# Antibody variants against ribosomal protein bL17

The target was the bacterial large ribosomal subunit protein bL17.

Target sequence: MRHKLAGRKFNRTSAHRQAMFKNMAVSLIEHELIKTTLPKAKDLRRVIEPMITHAKNNDTVAARRLAFARLRDRAAVQKLFAELAPRYQERAGGYVRILKCDFRAGDQAPMAYVELVDRPVAE

Starting antibody Fv: VH: QVQLQQSGPRLVRPSQTLSLTCAISGDSVSNSNYAWSWIRQSPSRGLEWLGRTYPYPGGSNEYAVSVKSRITVNPDTSRNQFTLQLNSVTPEDTALYYCARSSALAVGSIFGYWGQGTLVTVSS VL: QSALTQPASVSGSPGQSITISCTGTSSVVRYRFLVTWYQQHPDKAPKVLLYYSSRRPSGVSSRFSGSKSGNTASLTISGLQAEDQADYHCSSEVSVDEAVFGGGTKLTVL

Folding the sequences together gives this model.
Amino acid sequence: MRHKLAGRKFNRTSAHRQAMFKNMAVSLIEHELIKTTLPKAKDLRRVIEPMITHAKNNDTVAARRLAFARLRDRAAVQKLFAELAPRYQERAGGYVRILKCDFRAGDQAPMAYVELVDRPVAE
Amino acid sequence: QVQLQQSGPRLVRPSQTLSLTCAISGDSVSNSNYAWSWIRQSPSRGLEWLGRTYPYPGGSNEYAVSVKSRITVNPDTSRNQFTLQLNSVTPEDTALYYCARSSALAVGSIFGYWGQGTLVTVSS
Amino acid sequence: QSALTQPASVSGSPGQSITISCTGTSSVVRYRFLVTWYQQHPDKAPKVLLYYSSRRPSGVSSRFSGSKSGNTASLTISGLQAEDQADYHCSSEVSVDEAVFGGGTKLTVL
């Protein structure tokens, strides 16, 4: 039990954070390149890289169900196992690159591009 | 199926406020995956992005530099819509106005869904 | 001048391939030059053809393809059809949050 009533993180803030990272992970899998704030980019990397590692080492019905429980998006799970896992079979880790960029004009948040390495691009 | 339905007046006098509404069906205006924009089109300026709202906790509004002193984009979660208010209009603001949805996270503000367009004329 | 430059018009005959260019200034190519292409028929809203310069959304014909070289993105339409007669717009971003559009290209199918 990681949290108690007074110090618990199961309140609305924790649920909002989990939903946000779920949405960001689905978006990164779908687009393979997104932009977000730099802190969120770093946190997203810590979420998505273990998912890719697990998928490339373990393509079973149970593993796909576990990924769906985290992502709640069938297309993202399918792409994770059918496209991303095979792509990174020979890579030991480091599937995500973060590139710092300008500040967002509205609130001056530090922004970053988050991309999957070796993503398909047109030349 | 997401649909964006626009409404608002088609004639506005100079110096008045242009107000348009975009009603959303098939999605929620507060969905954290998306941002909601106003874009206009005229023969002299082509397509011109005006502003965007991220109507969820921690979101903020963004406005094009050219209009940011006069523009407000407001979400309305209870009616599942968002609005454009452009103050102090001149004939230069005559254009076909669109609302549009984009991913909150994709690079380049990819506008995948558009309203039907509202032609607004600013004249005396 | 616009941060994205397109030719004002191009034309082609049915069955031919045509290419529409979109050239960015330093303000749009600073970190990642990524272009979205839109098709717009008369009295219709724009429709996404390609994003991230070359990716085709579900439902868009494989006759539409995109490429990028340096600060120029290209939309190629192969096997030109009468229905391809439309306006074509490119877009990208100036800084992290401001979208910008090119001036548009009118395609005429002869």
């Amino acid at each position: 039990m990681r949290h108690k009533l007074a110090g618990r993180k199961f309140n609305r803030t924790s649920a909002h954070r989990q939903a946000m990272f779920k949405n960001m992970a689905v978006s990164l899998i779908e687009h393979e390149l997104i932009k977000t704030t730099l802190p969120k980019a770093k946190d997203l990397r810590r979420v998505i890289e273990p998912m890719i590692t697990h998928a490339k080492n373990n393509d079973t019905v149970a593993a796909r169900r576990l990924a769906f429980a985290r992502l709640r998006d069938r297309a993202a799970v399918q792409k994770l196992f059918a496209e991303l896992a095979p792509r990174y079979q020979e890579r030991a880790g480091g599937y995500v690159r973060i590139l710092k960029c300008d500040f967002r004009a509205g609130d001056q948040a530090p922004m970053a591009y988050v991309e999957l390495v070796d993503r398909p691009v047109a030349e | 199926q997401v649909q964006l339905q626009q409404s608002g007046p088609r004639l506005v006098r100079p110096s008045q406020t242009l107000s348009l509404t975009c009603a959303i069906s098939g999605d929620s205006v507060s969905n954290s995956n998306y941002a909601w924009s106003w874009i206009r089109q005229s023969p002299s300026r082509g397509l011109e992005w005006l502003g965007r709202t991220y109507p969820y906790p921690g979101g903020s509004n963004e406005y094009a530099v050219s209009v940011k002193s006069r523009i407000t984009v407001n979400p309305d979660t209870s009616r599942n819509q968002f609005t454009l208010q452009l103050n102090s209009v001149t004939p230069e603001d005559t254009a076909l106005y669109y609302c549009a949805r984009s991913s909150a996270l994709a690079v380049g503000s990819i506008f995948g869904y558009w309203g039907q367009g509202t032609l607004v004329t600013v004249s005396s | 001048q616009s941060a994205l430059t397109q030719p004002a018009s191009v034309s082609g005959s049915p069955g031919q391939s045509i290419t529409i260019s979109c050239t960015g200034t330093s303000s749009v190519v600073r970190y990642r030059f990524l272009v979205t292409w839109y098709q717009q028929h008369p009295d219709k809203a724009p429709k996404v053809l390609l994003y991230y310069s070359s990716r085709r959304p579900s439902g868009v014909s494989s006759r539409f393809s995109g490429s990028k070289s340096g600060n120029t993105a290209s939309l190629t339409i192969s096997g030109l059809q009468a229905e391809d007669q439309a306006d074509y717009h490119c877009s990208s971003e100036v800084s992290v949050d401001e979208a910008v559009f090119g001036g548009g290209t009118k395609l005429t199918v002869l």

All structures and binding effects described here were computed rather than measured.

## 1. H:N61Q and L:S54T

Following H:N61Q and L:S54T, the target was predicted to be bound about as well as by the starting design, which remained the baseline, or best design so far. (H: and L: mark the heavy and light chains, target residues have no prefix, and each chain is numbered sequentially.)

In CDR-H2, asparagine and glutamine alike only grazed G106. In CDR-L2, L:S54 had rested against A122, whereas threonine found no lasting partner. A salt bridge between L:D97 and K35 also disappeared, apparently at little cost.

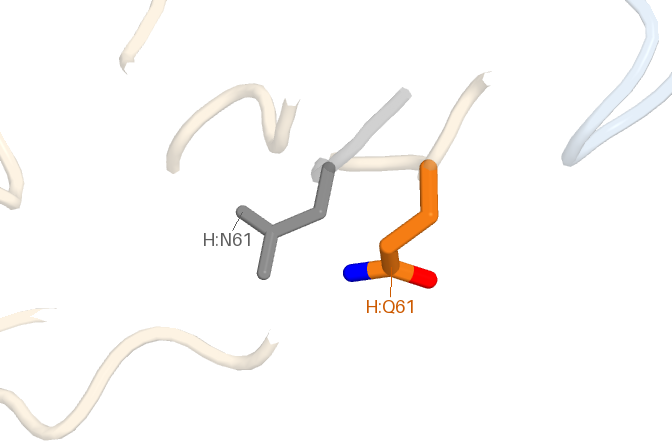
Close-up of H:N61Q, with the old side chain gray and the new one orange; target residues, otherwise blue, are too distant to be drawn. The close-ups each come from a single predicted structure, whose polar contacts are dashed; the text follows the consensus of the predictions, so the two can differ.

## 2. L:R30G

L:R30G seemed not to matter for predicted binding, and the baseline stayed. Glycine removed the salt bridge from this CDR-L1 position to D102, and the one between L:D97 and K35 was again lost. These ion pairs may have contributed little because water competes well for surface charges.

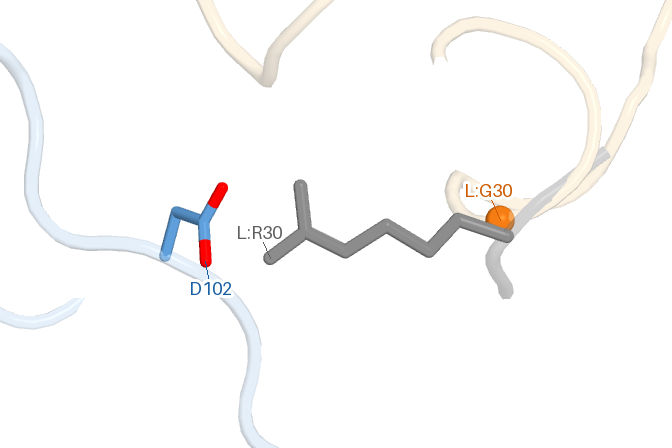
L:R30G beside target residue D102.

## 3. L:Y52M and L:R55Q

With L:Y52M and L:R55Q, the antibody was predicted to bind far more loosely, so neither was kept. In the baseline, these CDR-L2 residues lay against H31, with L:Y52 also covering L33. The tyrosine hydrogen-bonded to the backbone of L33, and the arginine to that of H31. The variant could not be placed reliably on the target, so its contacts were unknown. The patch probably mattered, but neither substitution could be blamed alone.

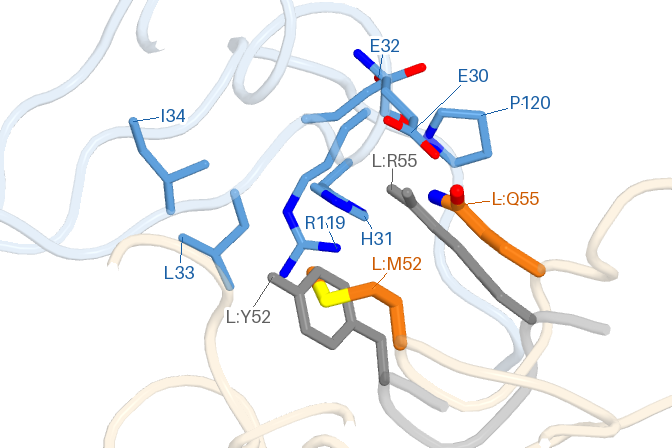
L:Y52M and L:R55Q with target residues including H31, L33 and R119.

## 4. L:V96M

Modeling suggested that, upon L:V96M, the antibody retained its affinity, leaving the baseline unchanged. This CDR-L3 residue still touched M111, but exchanged D102 for packing against K35 and C101, while neighboring L:D97 lost its salt bridge. The hydrogen bond from its backbone to K35 survived, as main-chain bonds often do when a side chain changes.

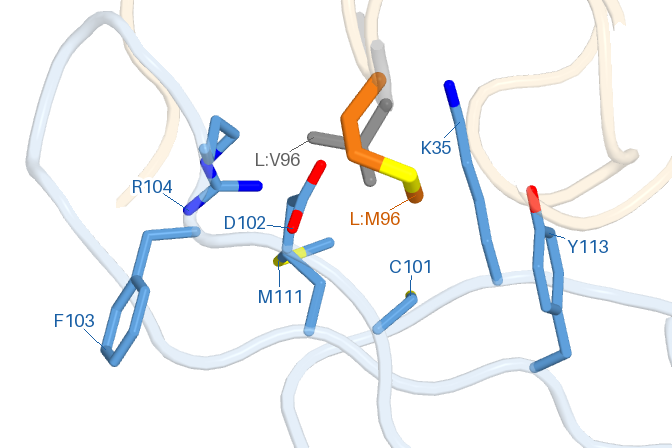
L:V96M among target residues including K35, C101, D102 and M111.

## 5. L:Y31F and L:D97E

The predicted consequence of L:Y31F and L:D97E was preserved binding, and neither was adopted. Phenylalanine maintained the CDR-L1 ring's contact with C101 and Y113 and also reached D102, suggesting that the hydroxyl was dispensable in this setting. In CDR-L3, the longer glutamate gave up the salt bridge to K35, instead lying against A105 and hydrogen-bonding to its backbone.

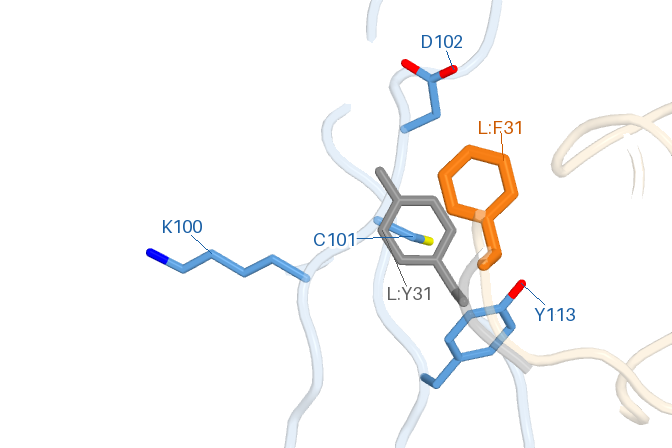
L:Y31F with target residues K100, C101, D102 and Y113.

## 6. H:L105D and L:R55K

Following H:L105D and L:R55K, the target was expected to be bound far worse than by the baseline, which stood. H:L105 in CDR-H3 had nestled against M24 and I34 and shared a main-chain hydrogen bond with K35, while L:R55 had engaged H31. No dependable model of the new complex emerged. Placing a carboxylate against nonpolar side chains is usually costly, but lysine may also have been a poor replacement for arginine's flat, hydrogen-bonding guanidinium group.

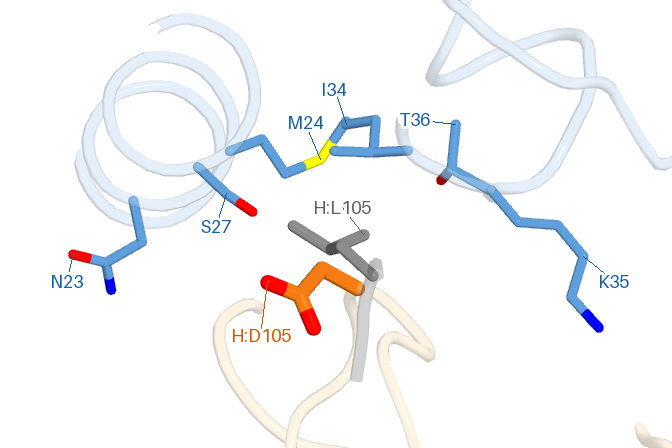
H:L105D with target residues including M24, I34 and K35.

## 7. L:R32F

L:R32F seemed to help predicted binding and was carried into a new baseline. In CDR-L1, the arginine had touched Y113 and formed a salt bridge with E115, but it also sat near the positive R97 and R119. Phenylalanine packed against L33, L99, Y113 and E115. Broader hydrophobic contact and relief from repulsion plausibly outweighed the loss of the salt bridges here and at L:D97.

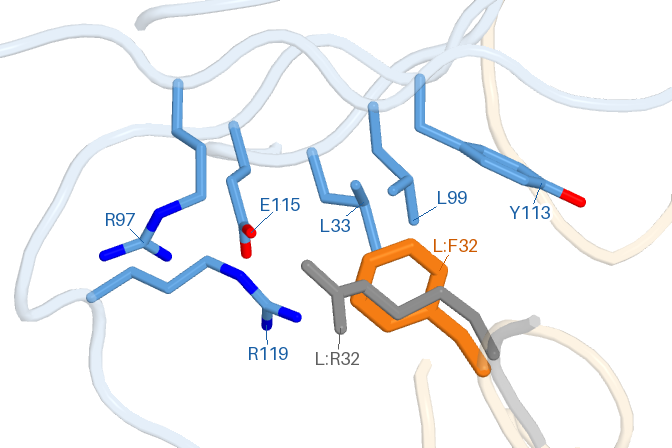
L:R32F with target residues L33, R97, L99, Y113, E115 and R119.

## 8. L:Y31V and L:S95E

Carrying L:Y31V and L:S95E, the antibody was computed to bind more loosely, and both were dropped. In the new baseline, L:Y31 lay against C101, D102 and Y113 and hydrogen-bonded to the backbone and side chain of D102. L:S95 in CDR-L3 also bonded to D102. Neither replacement held a stable contact, and the L:V96 backbone bond to K35 vanished. Valine was probably too short, and glutamate may have been repelled by D102.

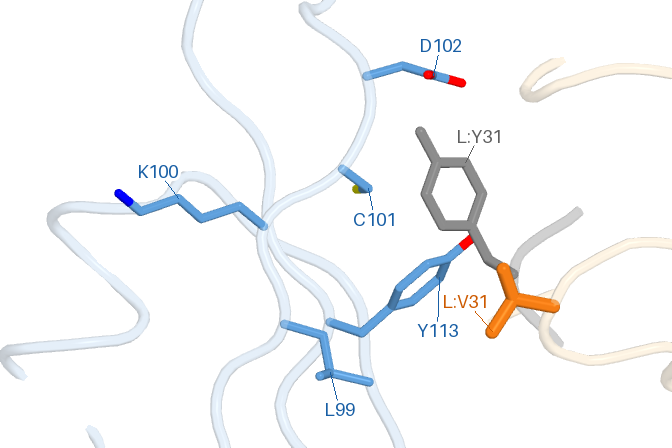
L:Y31V with target residues including C101, D102 and Y113.

## 9. L:Y52H

Modeling indicated that the antibody lost affinity upon L:Y52H, so the baseline kept its tyrosine. Histidine only brushed H31 and L33 and lacked the hydrogen bond to the L33 backbone. L:R55 also stopped packing against H31. New contacts from H:S32 to N23 and from H:A106 to H31 evidently did not compensate. The smaller, more polar ring probably could not match tyrosine's reach.

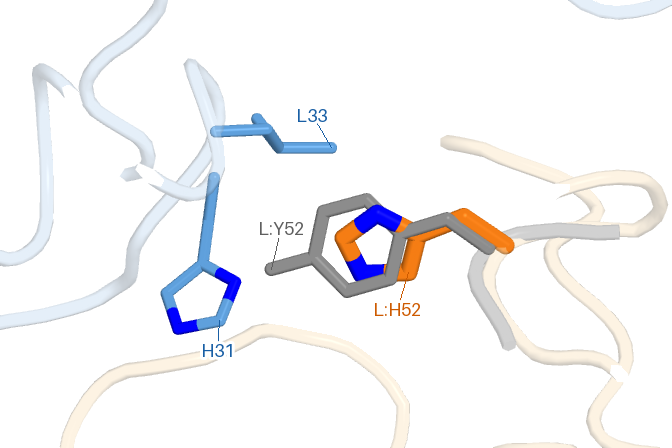
L:Y52H beside target residues H31 and L33.

## 10. H:G59R and H:V107P

The computed consequence of H:G59R and H:V107P was strengthened binding, and both joined the baseline. Where glycine in CDR-H2 had made no consistent contact, arginine lay against R104. Despite their like charges, arginines can stack. In CDR-H3, proline kept valine's contacts with L33, I34 and Y113 and added K35, perhaps also stiffening the loop.

Elsewhere, H:A106 and L:Y51 engaged H31 and L:Y31 reached L99, while H:G58 lost its backbone bond to R104 and L:E93 its salt bridge to K35. The credit could not be assigned to either substitution.

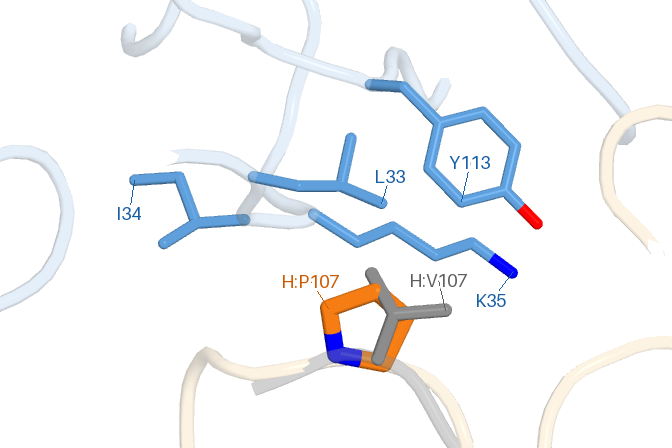
H:V107P with target residues L33, I34, K35 and Y113.

## 11. H:P107L and L:Y51R

After H:P107L and L:Y51R, the target was predicted to be bound far worse, and the baseline was retained. Proline had fitted against L33, I34, K35 and Y113, while the framework residue L:Y51 had packed against and hydrogen-bonded to H31. The variant's position on the target was too uncertain to reveal new contacts. Leucine's bulk, the missing tyrosine ring or both could have been responsible.

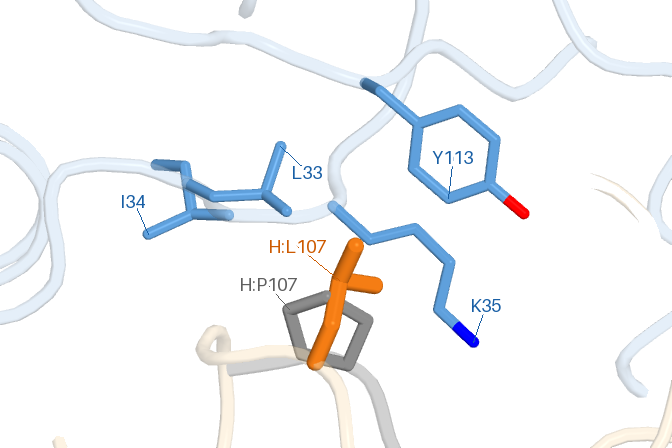
H:P107L with target residues L33, I34, K35 and Y113.

## 12. H:A104V and H:A106L

Together, H:A104V and H:A106L appeared to help modeled binding, and both CDR-H3 substitutions were carried forward. H:V104 just reached K35, where alanine had lacked a regular partner, and H:L106 touched H31 as its predecessor had. Packing of H:N33 against N23 and of H:L105 against S27 was lost. The contacts did not clearly explain the gain, although larger nonpolar side chains might have filled space better.

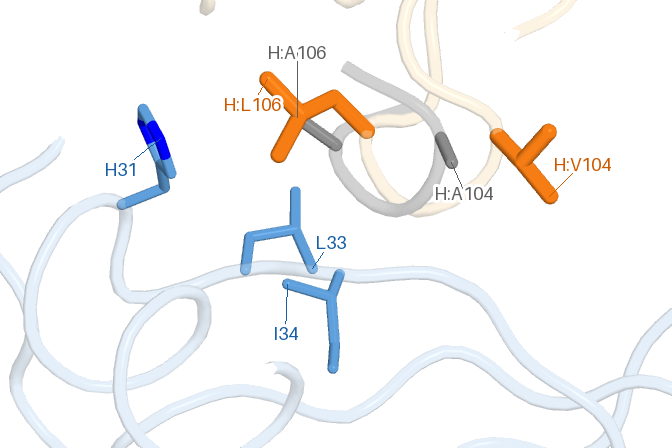
H:A106L and H:A104V with target residues H31, L33 and I34.

## 13. L:L34P and L:R55S

With L:L34P and L:R55S, the antibody was expected to hold the target more loosely, so the baseline stayed. L:L34 in CDR-L1 had touched L33, and L:R55 had lain against H31 while hydrogen-bonding to the backbones of E30 and H31. Neither new residue maintained contact, and L:S54 and L:K68 both let go of A122. Serine probably lacked the reach, and proline may also have distorted its loop.

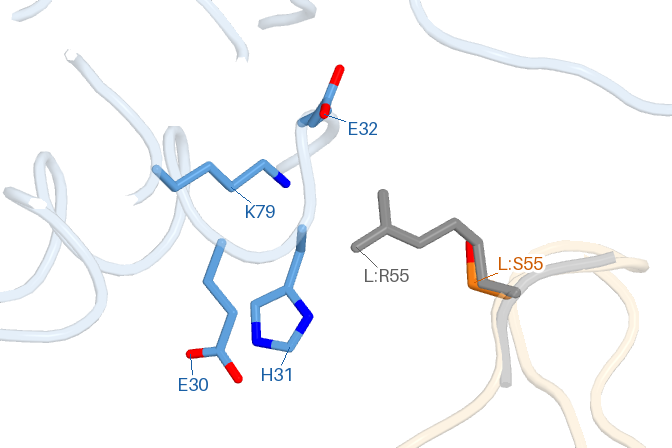
L:R55S with target residues E30, H31, E32 and K79.

## 14. H:Y56F and H:P107M

Modeling suggested a large loss of affinity upon H:Y56F and H:P107M, and neither was kept. In CDR-H2, the tyrosine's glancing contact with R104 disappeared. Methionine still met L33, I34 and Y113 but no longer K35, and L:Y31 lost its hydrogen bond to D102. These modest changes hardly explained so large a drop, which may have involved the loss of proline's backbone constraint.

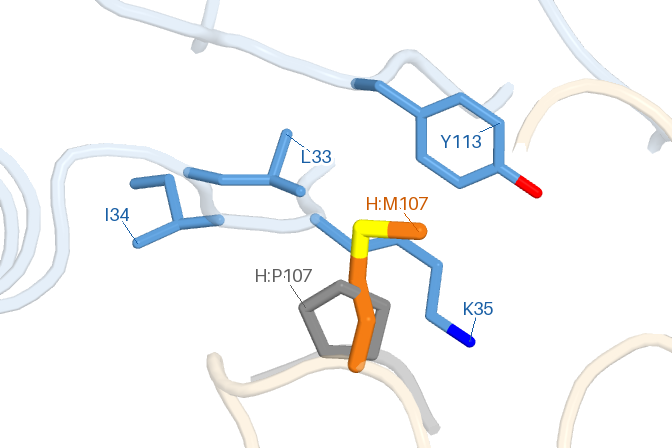
H:P107M with target residues L33, I34, K35 and Y113.

## 15. L:R30Y and L:Y51R

The predicted consequence of L:R30Y and L:Y51R was greatly weakened binding, leaving the baseline in place. L:Y30 replaced the salt bridge to D102 with a hydrogen bond and packing. L:R51 merely skimmed H31, which tyrosine had covered and hydrogen-bonded. L:R55 lost its bond to the E30 backbone and L:K68 left A122, although L:E93 regained its salt bridge to K35. Both variants containing L:Y51R fared badly, which cast suspicion on it, but it was never tested alone.

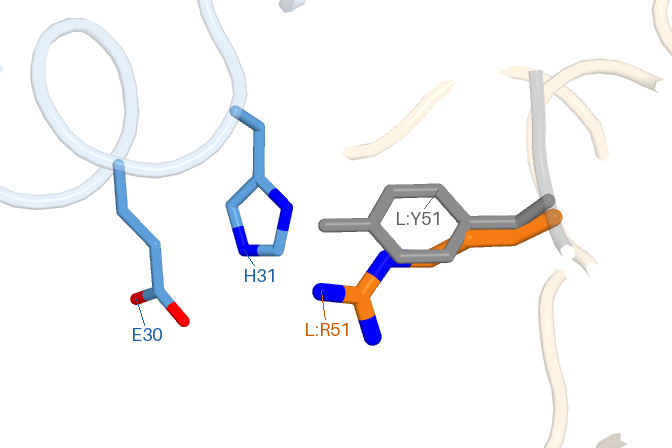
L:Y51R beside target residues E30 and H31.

## The best design and what the predictions favored

Variant 12 was the best overall, with far better predicted binding than the start and a confidently modeled interface. It carried L:R32F, H:G59R, H:V107P, H:A104V and H:A106L.

Final antibody Fv: VH: QVQLQQSGPRLVRPSQTLSLTCAISGDSVSNSNYAWSWIRQSPSRGLEWLGRTYPYPGRSNEYAVSVKSRITVNPDTSRNQFTLQLNSVTPEDTALYYCARSSVLLPGSIFGYWGQGTLVTVSS VL: QSALTQPASVSGSPGQSITISCTGTSSVVRYFFLVTWYQQHPDKAPKVLLYYSSRRPSGVSSRFSGSKSGNTASLTISGLQAEDQADYHCSSEVSVDEAVFGGGTKLTVL

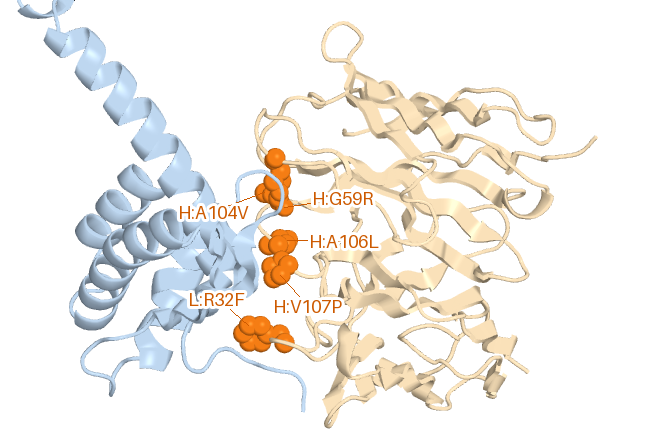
The whole final complex, with the target pale blue, the antibody pale orange and side chains that differ from the start as orange spheres.

The predictions favored nonpolar coverage of the target's strand residues L33, I34, L99 and Y113. The clearest case was phenylalanine at L:32. In CDR-H3, the preferred combination had leucine at H:105 against M24 and I34, and compact proline at H:107. That proline, like H:R59, H:V104 and H:L106, was supported only by paired substitutions.

Around H31, they favored tyrosines at L:51 and L:52 and arginine at L:55, side chains long enough to combine packing with hydrogen bonds. Near C101 and D102, they favored an aromatic ring at L:31. The salt bridges from L:R30 and L:D97 appeared dispensable.

The predictions argued against histidine at L:52 and against arginine at L:32, close to R97 and R119. Less certainly, because the substitutions came in pairs, they disfavored charge at H:105, L:51 or L:95, longer side chains at H:107, proline at L:34, valine at L:31 and replacing the arginine at L:55.